The target is the Streptomyces sporulation-specific cell division protein SsgB, possibly a single domain of it: MPRPSTGAVNAELRALLVMPDGSVVPVSTRLGYRPDDPYAVRATFRLGGDRSVEWFFARELLRAGLLQPVGIGDVRLRPARHDGQHMVQIVLTPPAGRADLMFPWPVVTEFLQRTDAVVSPGTEHVHVDLDTQLMHLLAEH

The starting design is a 73-residue minibinder: SRREIFERLRRALEDYLRERYGRRYHVYLEYRESGTLYVEPSPQDISEEEFDRIVHRVLAEEMRRIRRELRRR

Predicted structure:
Amino acid sequence: MPRPSTGAVNAELRALLVMPDGSVVPVSTRLGYRPDDPYAVRATFRLGGDRSVEWFFARELLRAGLLQPVGIGDVRLRPARHDGQHMVQIVLTPPAGRADLMFPWPVVTEFLQRTDAVVSPGTEHVHVDLDTQLMHLLAEH
Amino acid sequence: SRREIFERLRRALEDYLRERYGRRYHVYLEYRESGTLYVEPSPQDISEEEFDRIVHRVLAEEMRRIRRELRRR
Repeated sequence: MPRPSTGAVNAELRALLVMPDGSVVPVSTRLGYRPDDPYAVRATFRLGGDRSVEWFFARELLRAGLLQPVGIGDVRLRPARHDGQHMVQIVLTPPAGRADLMFPWPVVTEFLQRTDAVVSPGTEHVHVDLDTQLMHLLAEH
Repeated sequence: SRREIFERLRRALEDYLRERYGRRYHVYLEYRESGTLYVEPSPQDISEEEFDRIVHRVLAEEMRRIRRELRRR
């Protein structure tokens, strides 16, 4: 159970899942940001029923992807358009498969601006207690 | 295991430093009895402030990955 977090930022959006045949399926999605995990943005995709999938993005990777193609490994981002709408395309390639998603660019931009207000870029390290995080991780092994 | 966790953290730091600075670094990690994590690169050509930011970013991200992997099993 996550602790209540002062300054948590959340945004609800409808992502578009791009199917292999080129059609799109809307997916209810929540972006989350916590100051005590200041480098990451959590995306939660609701798949119907009680099923959901979480994916974490580096905040800076998401920011860069609003402007230009970026990414390494199993996450790549770029600006895109769909039916005249400004989007950010996100391609995920976990071992289990590939997912091609588009998020509304203005919603992601506003979300990132809100995260910047609670943790300014370049100050993330002030919000991280590595000693405590490591202690908990070692106790859980 | 604890040993596996430390090796993974060390490797993540060493990989990041190699990519950023273009040379191999040896990183010493020690979890002291006081509950303090001590981290030192070799060679020492990175400012303390810059290295502190790198350590926080890289270790926070890698520990998050490890934690998620353990919880999803």

The site centers on a helical stretch of the target bearing the nonpolar Leu130, Leu134, Met135, Leu137 and Leu138. His125, Val128, Asp131 and Gln133 lie along the same segment, and Asp37, Tyr39 and Phe56 form an adjoining surface. The binder meets these with two helices and two strands. All structures and effects described here are predictions from a structural model and have not been verified by experiment.

Each design is compared with the reference, the best design up to that point. Mutated residues always belong to the binder, and the partners they contact belong to the target.

## Design 1

Glutamine is put in place of Met63, a second-helix residue that contacts target Leu130, Gln133, Leu134 and Leu137. Predicted target engagement is greatly reduced relative to the reference. The model finds no reliable bound arrangement, probably because a polar amide is poorly suited to a cluster of leucines.

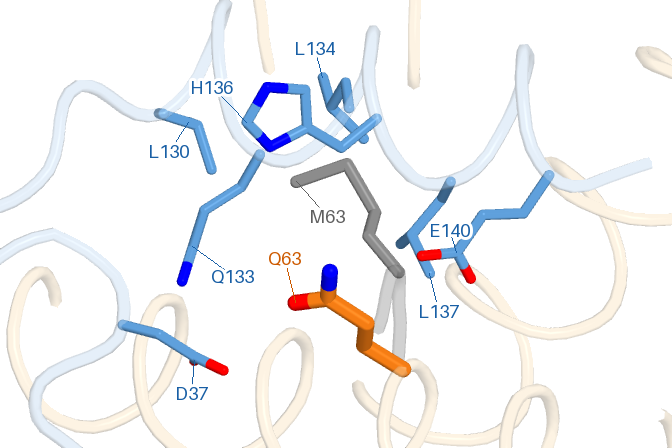
Glutamine in place of Met63 near target Leu130, Gln133, Leu134 and Leu137, with the old side chain gray, the new one orange and target residues blue. Each close-up shows one of several predicted models, with close polar atoms joined by dashes; the description keeps to bonds found in a majority of the models.

## Design 2

This design has aspartate in place of Met63, facing the same three leucines and Gln133. Where this mutation is made, modelled affinity falls steeply. No dependable complex emerges, and the cost of burying a short, charged side chain among leucines is a likely cause.

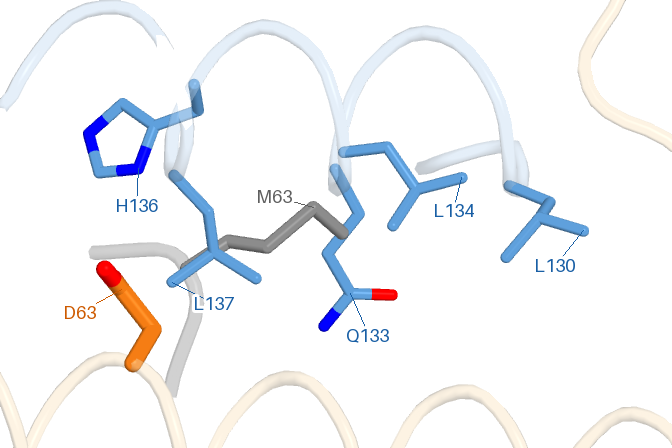
Aspartate in place of Met63, with target Leu130, Gln133, Leu134 and Leu137.

## Design 3

Three mutations are combined: lysine in place of Arg2, aspartate in place of Arg67 and lysine in place of Arg68. The arginines rest against target Leu138, Leu137 and Phe56, respectively. As a result, much predicted affinity is lost. The binding mode becomes uncertain. The charge reversal at 67 is the most drastic change, but its effect is not isolated.

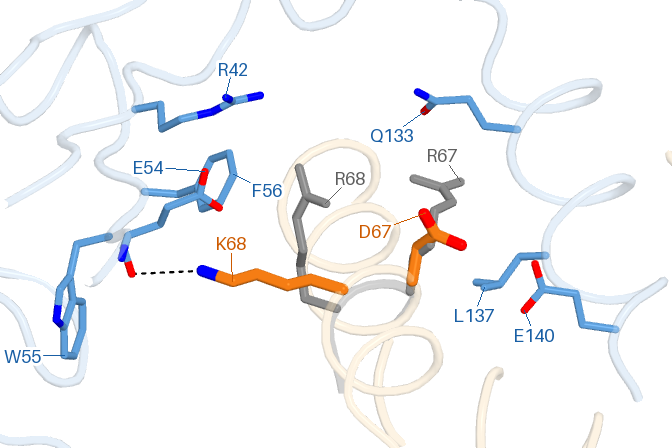
Aspartate in place of Arg67 and lysine in place of Arg68, with target Phe56, Gln133 and Leu137.

## Design 4

Phenylalanine is introduced in place of Leu37, a second-strand residue that touches target Leu134 and hydrogen-bonds through its backbone to Asp131. Our calculations indicate that this disfavors complex formation. The binder cannot be placed with confidence. The larger ring may crowd Leu134 or shift the strand away from Asp131.

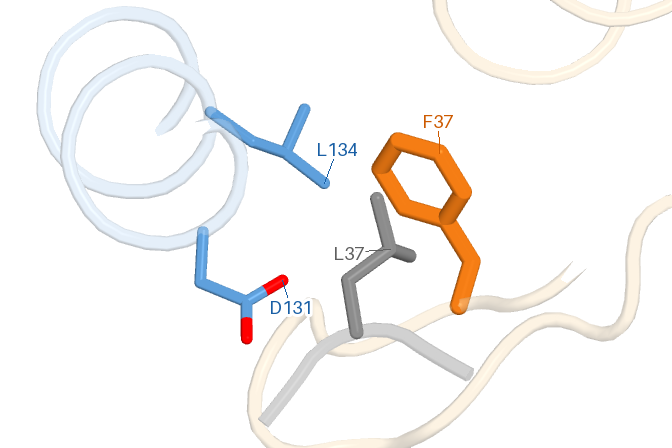
Phenylalanine in place of Leu37, with target Asp131 and Leu134.

## Design 5

Valine stands in place of Arg57, which lies against target Tyr39 and shares a backbone hydrogen bond with it. The computed effect on engagement is a large reduction, and no convincing complex is obtained. Valine probably lacks the reach to cover the tyrosine, and its branched side chain is also less suited to a helix.

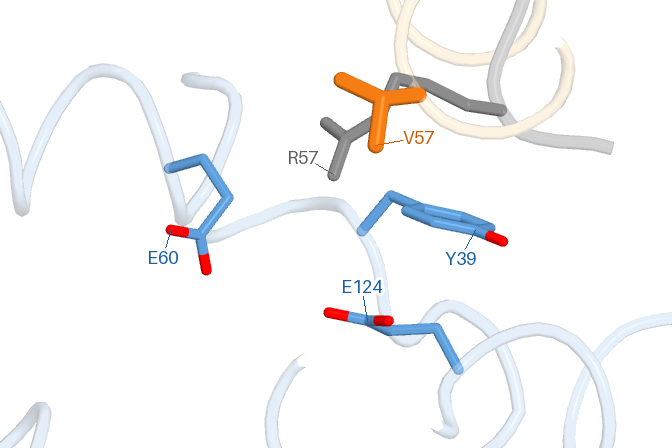
Valine in place of Arg57, with target Tyr39 and Glu60.

## Design 6

Glutamate is put in place of Ile5, which contacts target Leu137 and Leu138 from the first helix. With this mutation, predicted affinity drops sharply. The model settles on no trustworthy orientation, plausibly because a carboxylate sheds water beside the leucines without gaining a polar partner.

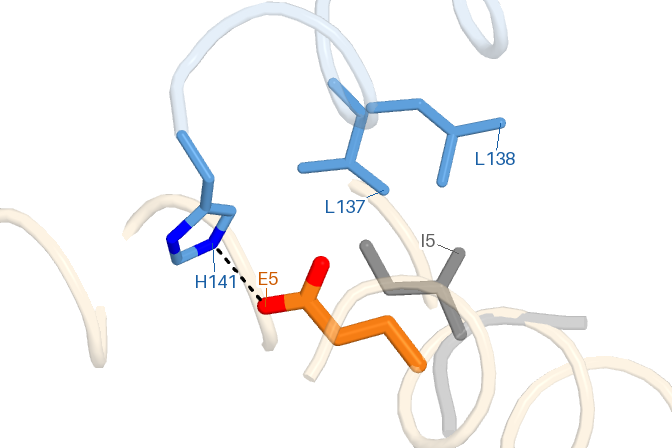
Glutamate in place of Ile5, with target Leu137 and Leu138.

## Design 7

This design has leucine in place of His56, which touches target His125, Val128 and Leu130. As a result, a large share of the expected affinity is lost. The complex is no longer well defined. Despite two nonpolar neighbors, this position may need a side chain with a polar end.

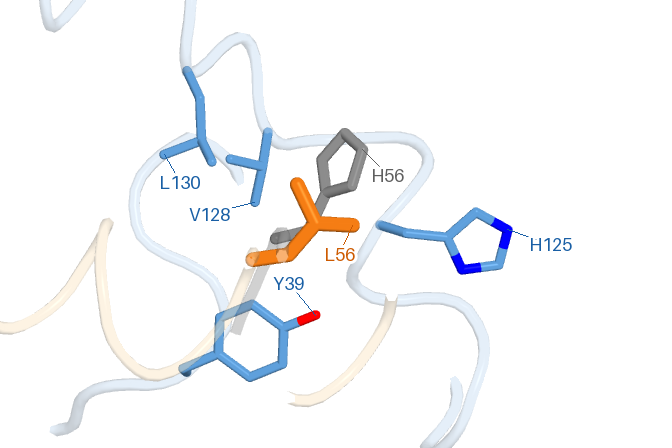
Leucine in place of His56, with target His125, Val128 and Leu130.

## Design 8

Threonine is introduced in place of Arg53, whose only partner is target His125. Our calculations indicate that this strongly disfavors complex formation, leaving no reliable model of the bound state. Threonine may be too short to reach the histidine, although that contact alone hardly explains so large an effect.

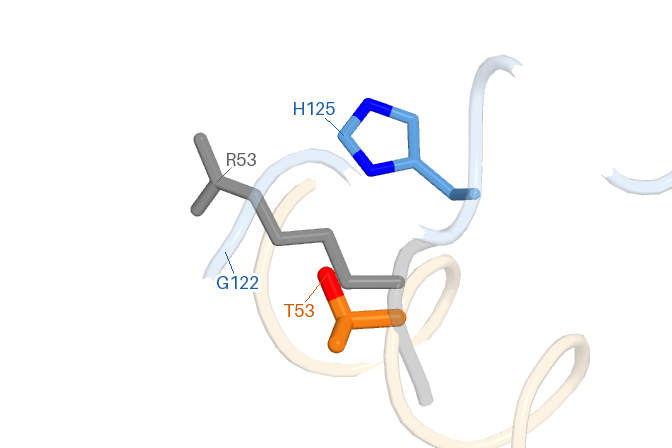
Threonine in place of Arg53, with target Gly122 and His125.

## Design 9

The mutations are glutamine in place of Arg57, valine in place of Arg64 and leucine in place of Arg71. Arg57 contacts target Tyr39, Arg64 touches Phe56 and forms a salt bridge with Asp37, and Arg71 has no stable partner. Predicted engagement is reduced relative to the reference.

Gln57 makes no lasting contact, while Val64 meets target Tyr39, Phe56 and Phe57, and Leu71 reaches Phe56. Binder Arg67 takes over the bridge to Asp37, but binder Arg53 and His56 both leave target His125. The binder appears to shift toward the aromatic residues, gaining less than it gives up.

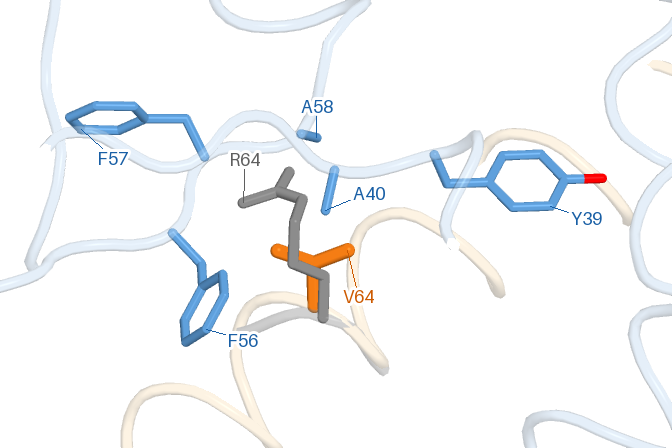
Valine in place of Arg64 near target Tyr39, Phe56 and Phe57, with the old binder laid onto the new pose.

## Design 10

Leucine stands in place of Arg68, which rests on target Phe56. Where this mutation is made, modelled affinity climbs, and the design becomes the reference. Leu68 keeps the same partner. It probably offers the ring a better nonpolar surface, and it removes a positive charge from the vicinity of target Arg42.

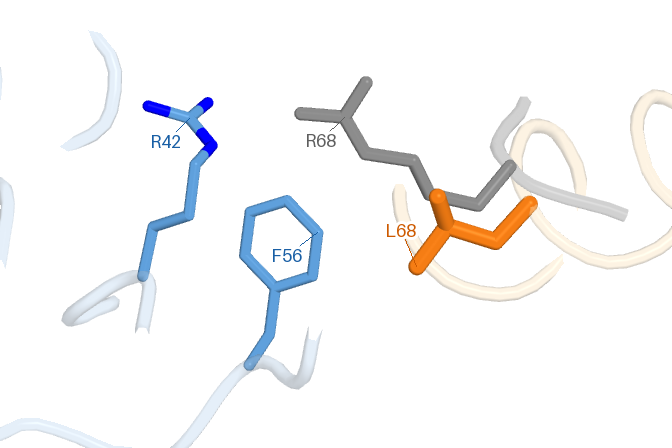
Leucine in place of Arg68, with target Arg42 and Phe56.

## Design 11

Leucine is put in place of Met63, which in the current reference contacts target Gln133, Leu134 and Leu137. As a result, predicted affinity is gained, and Leu63 is carried forward alongside Leu68.

Leu63 only grazes those residues and Leu130, and binder Ile5 loses target Leu138, so the contacts do not explain the gain. Unlike glutamine and aspartate, leucine keeps the position nonpolar, and its lower flexibility relative to methionine may help.

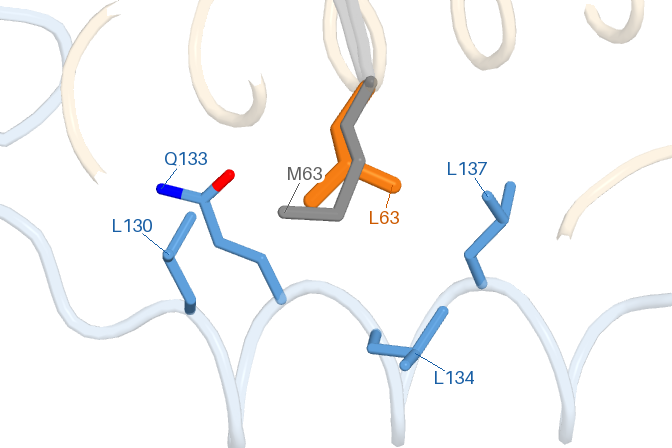
Leucine in place of Met63, with target Leu130, Gln133, Leu134 and Leu137.

## Design 12

This design has phenylalanine in place of Tyr31, lysine in place of His56 and lysine in place of Arg57. In the reference, first-strand Tyr31 touches target Leu134 and Leu138, His56 touches His125, Val128 and Leu130, and Arg57 lies on Tyr39 while pairing with Glu60. Our calculations indicate that the combination favors complex formation, and all three mutations enter the reference.

Phe31 adds target Met135, and both lysines keep their predecessors' partners. Binder Leu37 gains target Leu130, while binder Ala60 loses Tyr39. Removing the hydroxyl may suit the nonpolar patch, and Lys56 has the polar end that leucine lacks, but no single mutation can be credited.

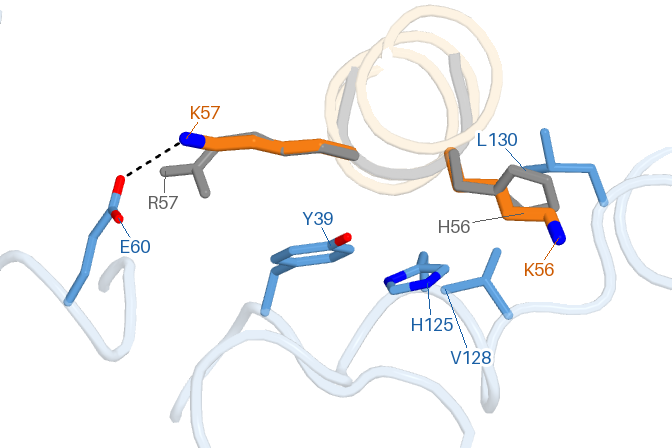
Lysines in place of His56 and Arg57, with target Tyr39, Glu60, His125, Val128 and Leu130.

## Design 13

The mutations are leucine in place of Phe31, aspartate in place of Thr36 and arginine in place of Lys57. Phe31 covers target Leu134, Met135 and Leu138, Thr36 brushes Asp131, and Lys57 contacts Tyr39 and Glu60. Computed engagement is reduced relative to the reference.

Leu31 no longer reaches Leu138, Asp36 brings a like charge close to Asp131, and Arg57 keeps Tyr39 without the Glu60 salt bridge. Any of these could contribute.

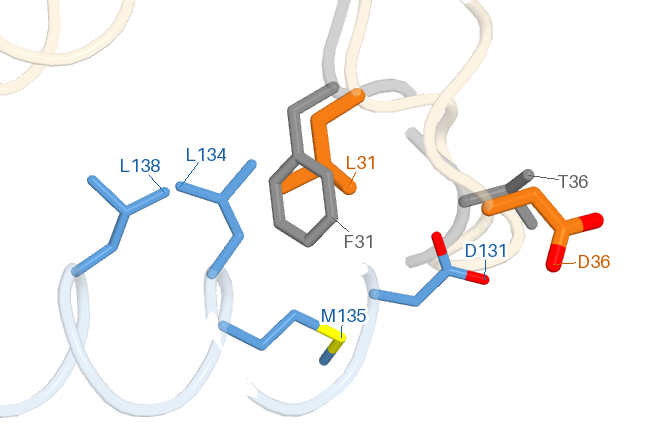
Leucine in place of Phe31 and aspartate in place of Thr36, with target Asp131, Leu134, Met135 and Leu138.

## Design 14

Glutamine is introduced in place of both Arg53 and Leu59, with asparagine in place of Arg64. Arg53 touches target His125, Leu59 touches Leu130, and Arg64 engages Asp37 and Phe56. Where these mutations are made, predicted affinity falls steeply. No credible complex forms in the model, perhaps because neutral amides replace neither the salt bridge nor the leucine contact.

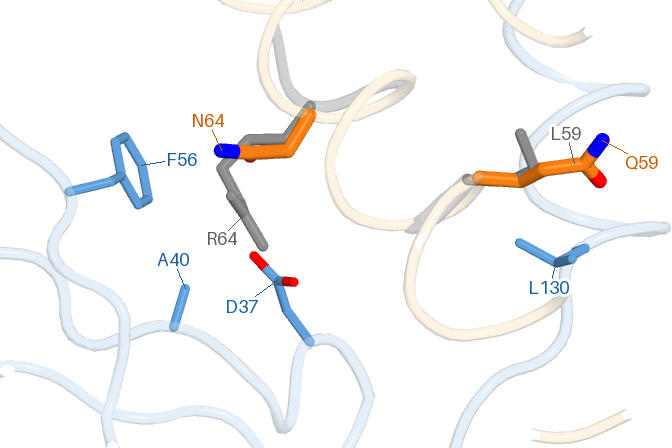
Asparagine in place of Arg64 and glutamine in place of Leu59, laid onto the earlier design's pose near target Asp37, Phe56 and Leu130.

## Design 15

This design has isoleucine in place of Val55, arginine in place of Lys57 and lysine in place of Leu59. Val55 lightly contacts target Leu130, Leu59 rests against it, and Lys57 meets Tyr39 and Glu60. As a result of these mutations, much modelled affinity is lost, and the binder's placement is unresolved. Since earlier references accommodate Arg57, the charge brought against Leu130 is a likelier cause, though it is not tested alone.

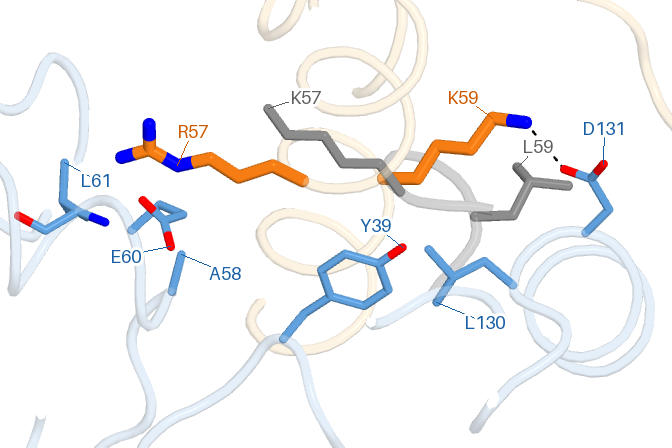
Arginine in place of Lys57 and lysine in place of Leu59, with target Tyr39, Glu60 and Leu130.

## Design 16

Lysine stands in place of Phe31, which spans target Leu134, Met135 and Leu138. Our calculations indicate that this disfavors complex formation. Lys31 retains only Leu138, and binder Phe6 loses that residue, while binder Thr36 moves against target Asp131. A narrow, charged chain probably covers this patch less well than a ring does.

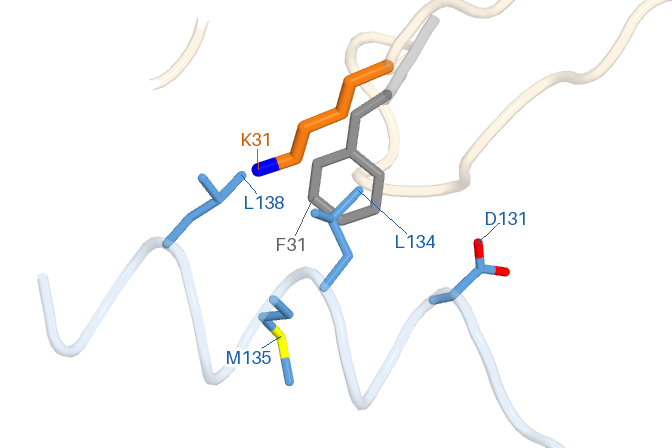
Lysine in place of Phe31, with target Asp131, Leu134, Met135 and Leu138.

## Design 17

The mutations are alanine in place of Lys57, methionine in place of Leu63 and threonine in place of Arg71. Lys57 contacts target Tyr39 and Glu60, Leu63 skims the leucine cluster, and Arg71 now pairs with Glu54. Predicted engagement is greatly reduced, with no dependable bound structure. Removing the side chains behind both salt bridges may compound the reversal of the gain from Design 11.

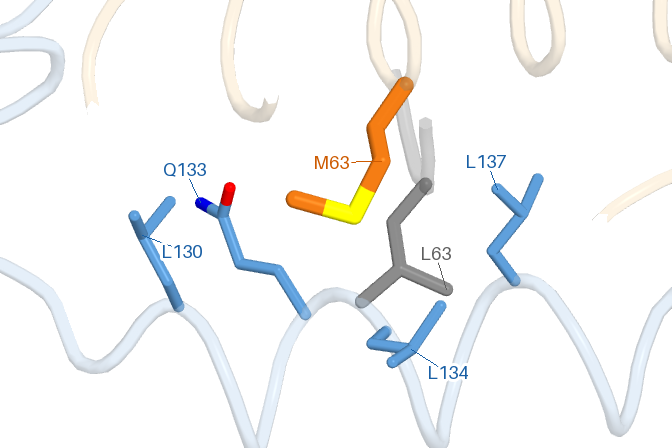
Methionine in place of Leu63, with target Leu130, Gln133, Leu134 and Leu137.

## Design 18

This design has isoleucine in place of Phe6, alanine in place of Lys56 and lysine in place of Arg64. Phe6 contacts target Leu134 and Leu138, Lys56 contacts His125, Val128 and Leu130, and Arg64 engages Asp37 and Phe56. With these mutations, expected affinity drops sharply.

Ile6 only brushes Leu134, and Ala56 keeps just His125, whereas Lys64 preserves both partners and adds Ala40. Binder Leu9 takes up the Leu134 contact that binder Leu37 loses, and binder Ala60 regains Tyr39. The smaller side chains at 6 and 56 probably leave the target's nonpolar surface poorly covered.

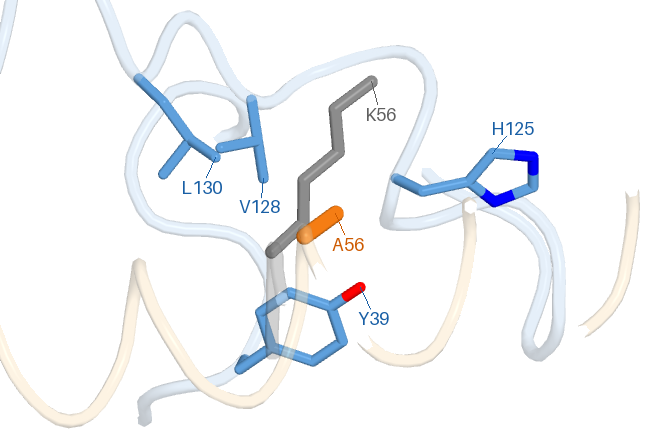
Alanine in place of Lys56, with target His125, Val128 and Leu130.

## What the predictions favor

The best design overall is Design 12, which carries Phe31, Lys56, Lys57, Leu63 and Leu68: SRREIFERLRRALEDYLRERYGRRYHVYLEFRESGTLYVEPSPQDISEEEFDRIVKKVLAEELRRIRLELRRR

Its interface is modelled with confidence, and it is predicted to bind far better than the starting design.

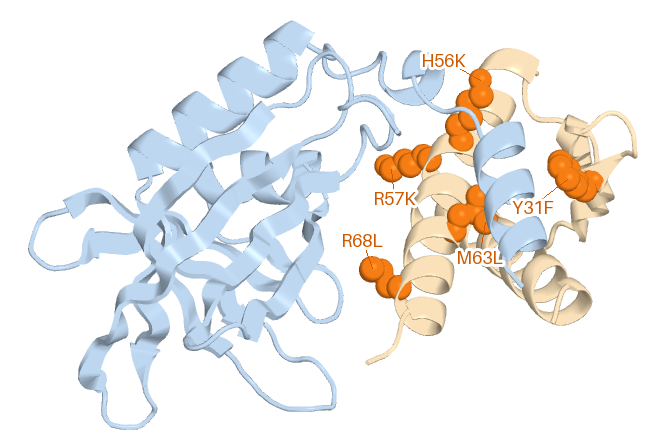
The final complex, with the target pale blue, the binder pale orange and side chains that differ from the start shown as orange spheres.

The predictions favor nonpolar cover for the target's leucine-rich helix, supplied by binder Ile5, Phe6, Phe31, Leu37, Leu59, Leu63 and Ile66. Shape matters as well: an aromatic ring suits position 31, while leucine is preferred to phenylalanine at 37, where the backbone bonds to target Asp131, and to methionine at 63. Leucine at 68 suits target Phe56.

Around this core, the model favors long, positively charged side chains. Binder Arg53 and Lys56 lie against target His125, and binder Lys57, Arg64 and Arg71 pair with target Glu60, Asp37 and Glu54, respectively. Support for the individual salt bridges comes only from combined mutations.

The clearest changes to avoid are charge at binder positions 5 and 31, polar residues at 63, short branched residues at 53 and 57, and leucine at 56. Combined mutations also suggest avoiding polar residues at 59, smaller side chains at 6 and 56, and an acidic residue beside target Asp131.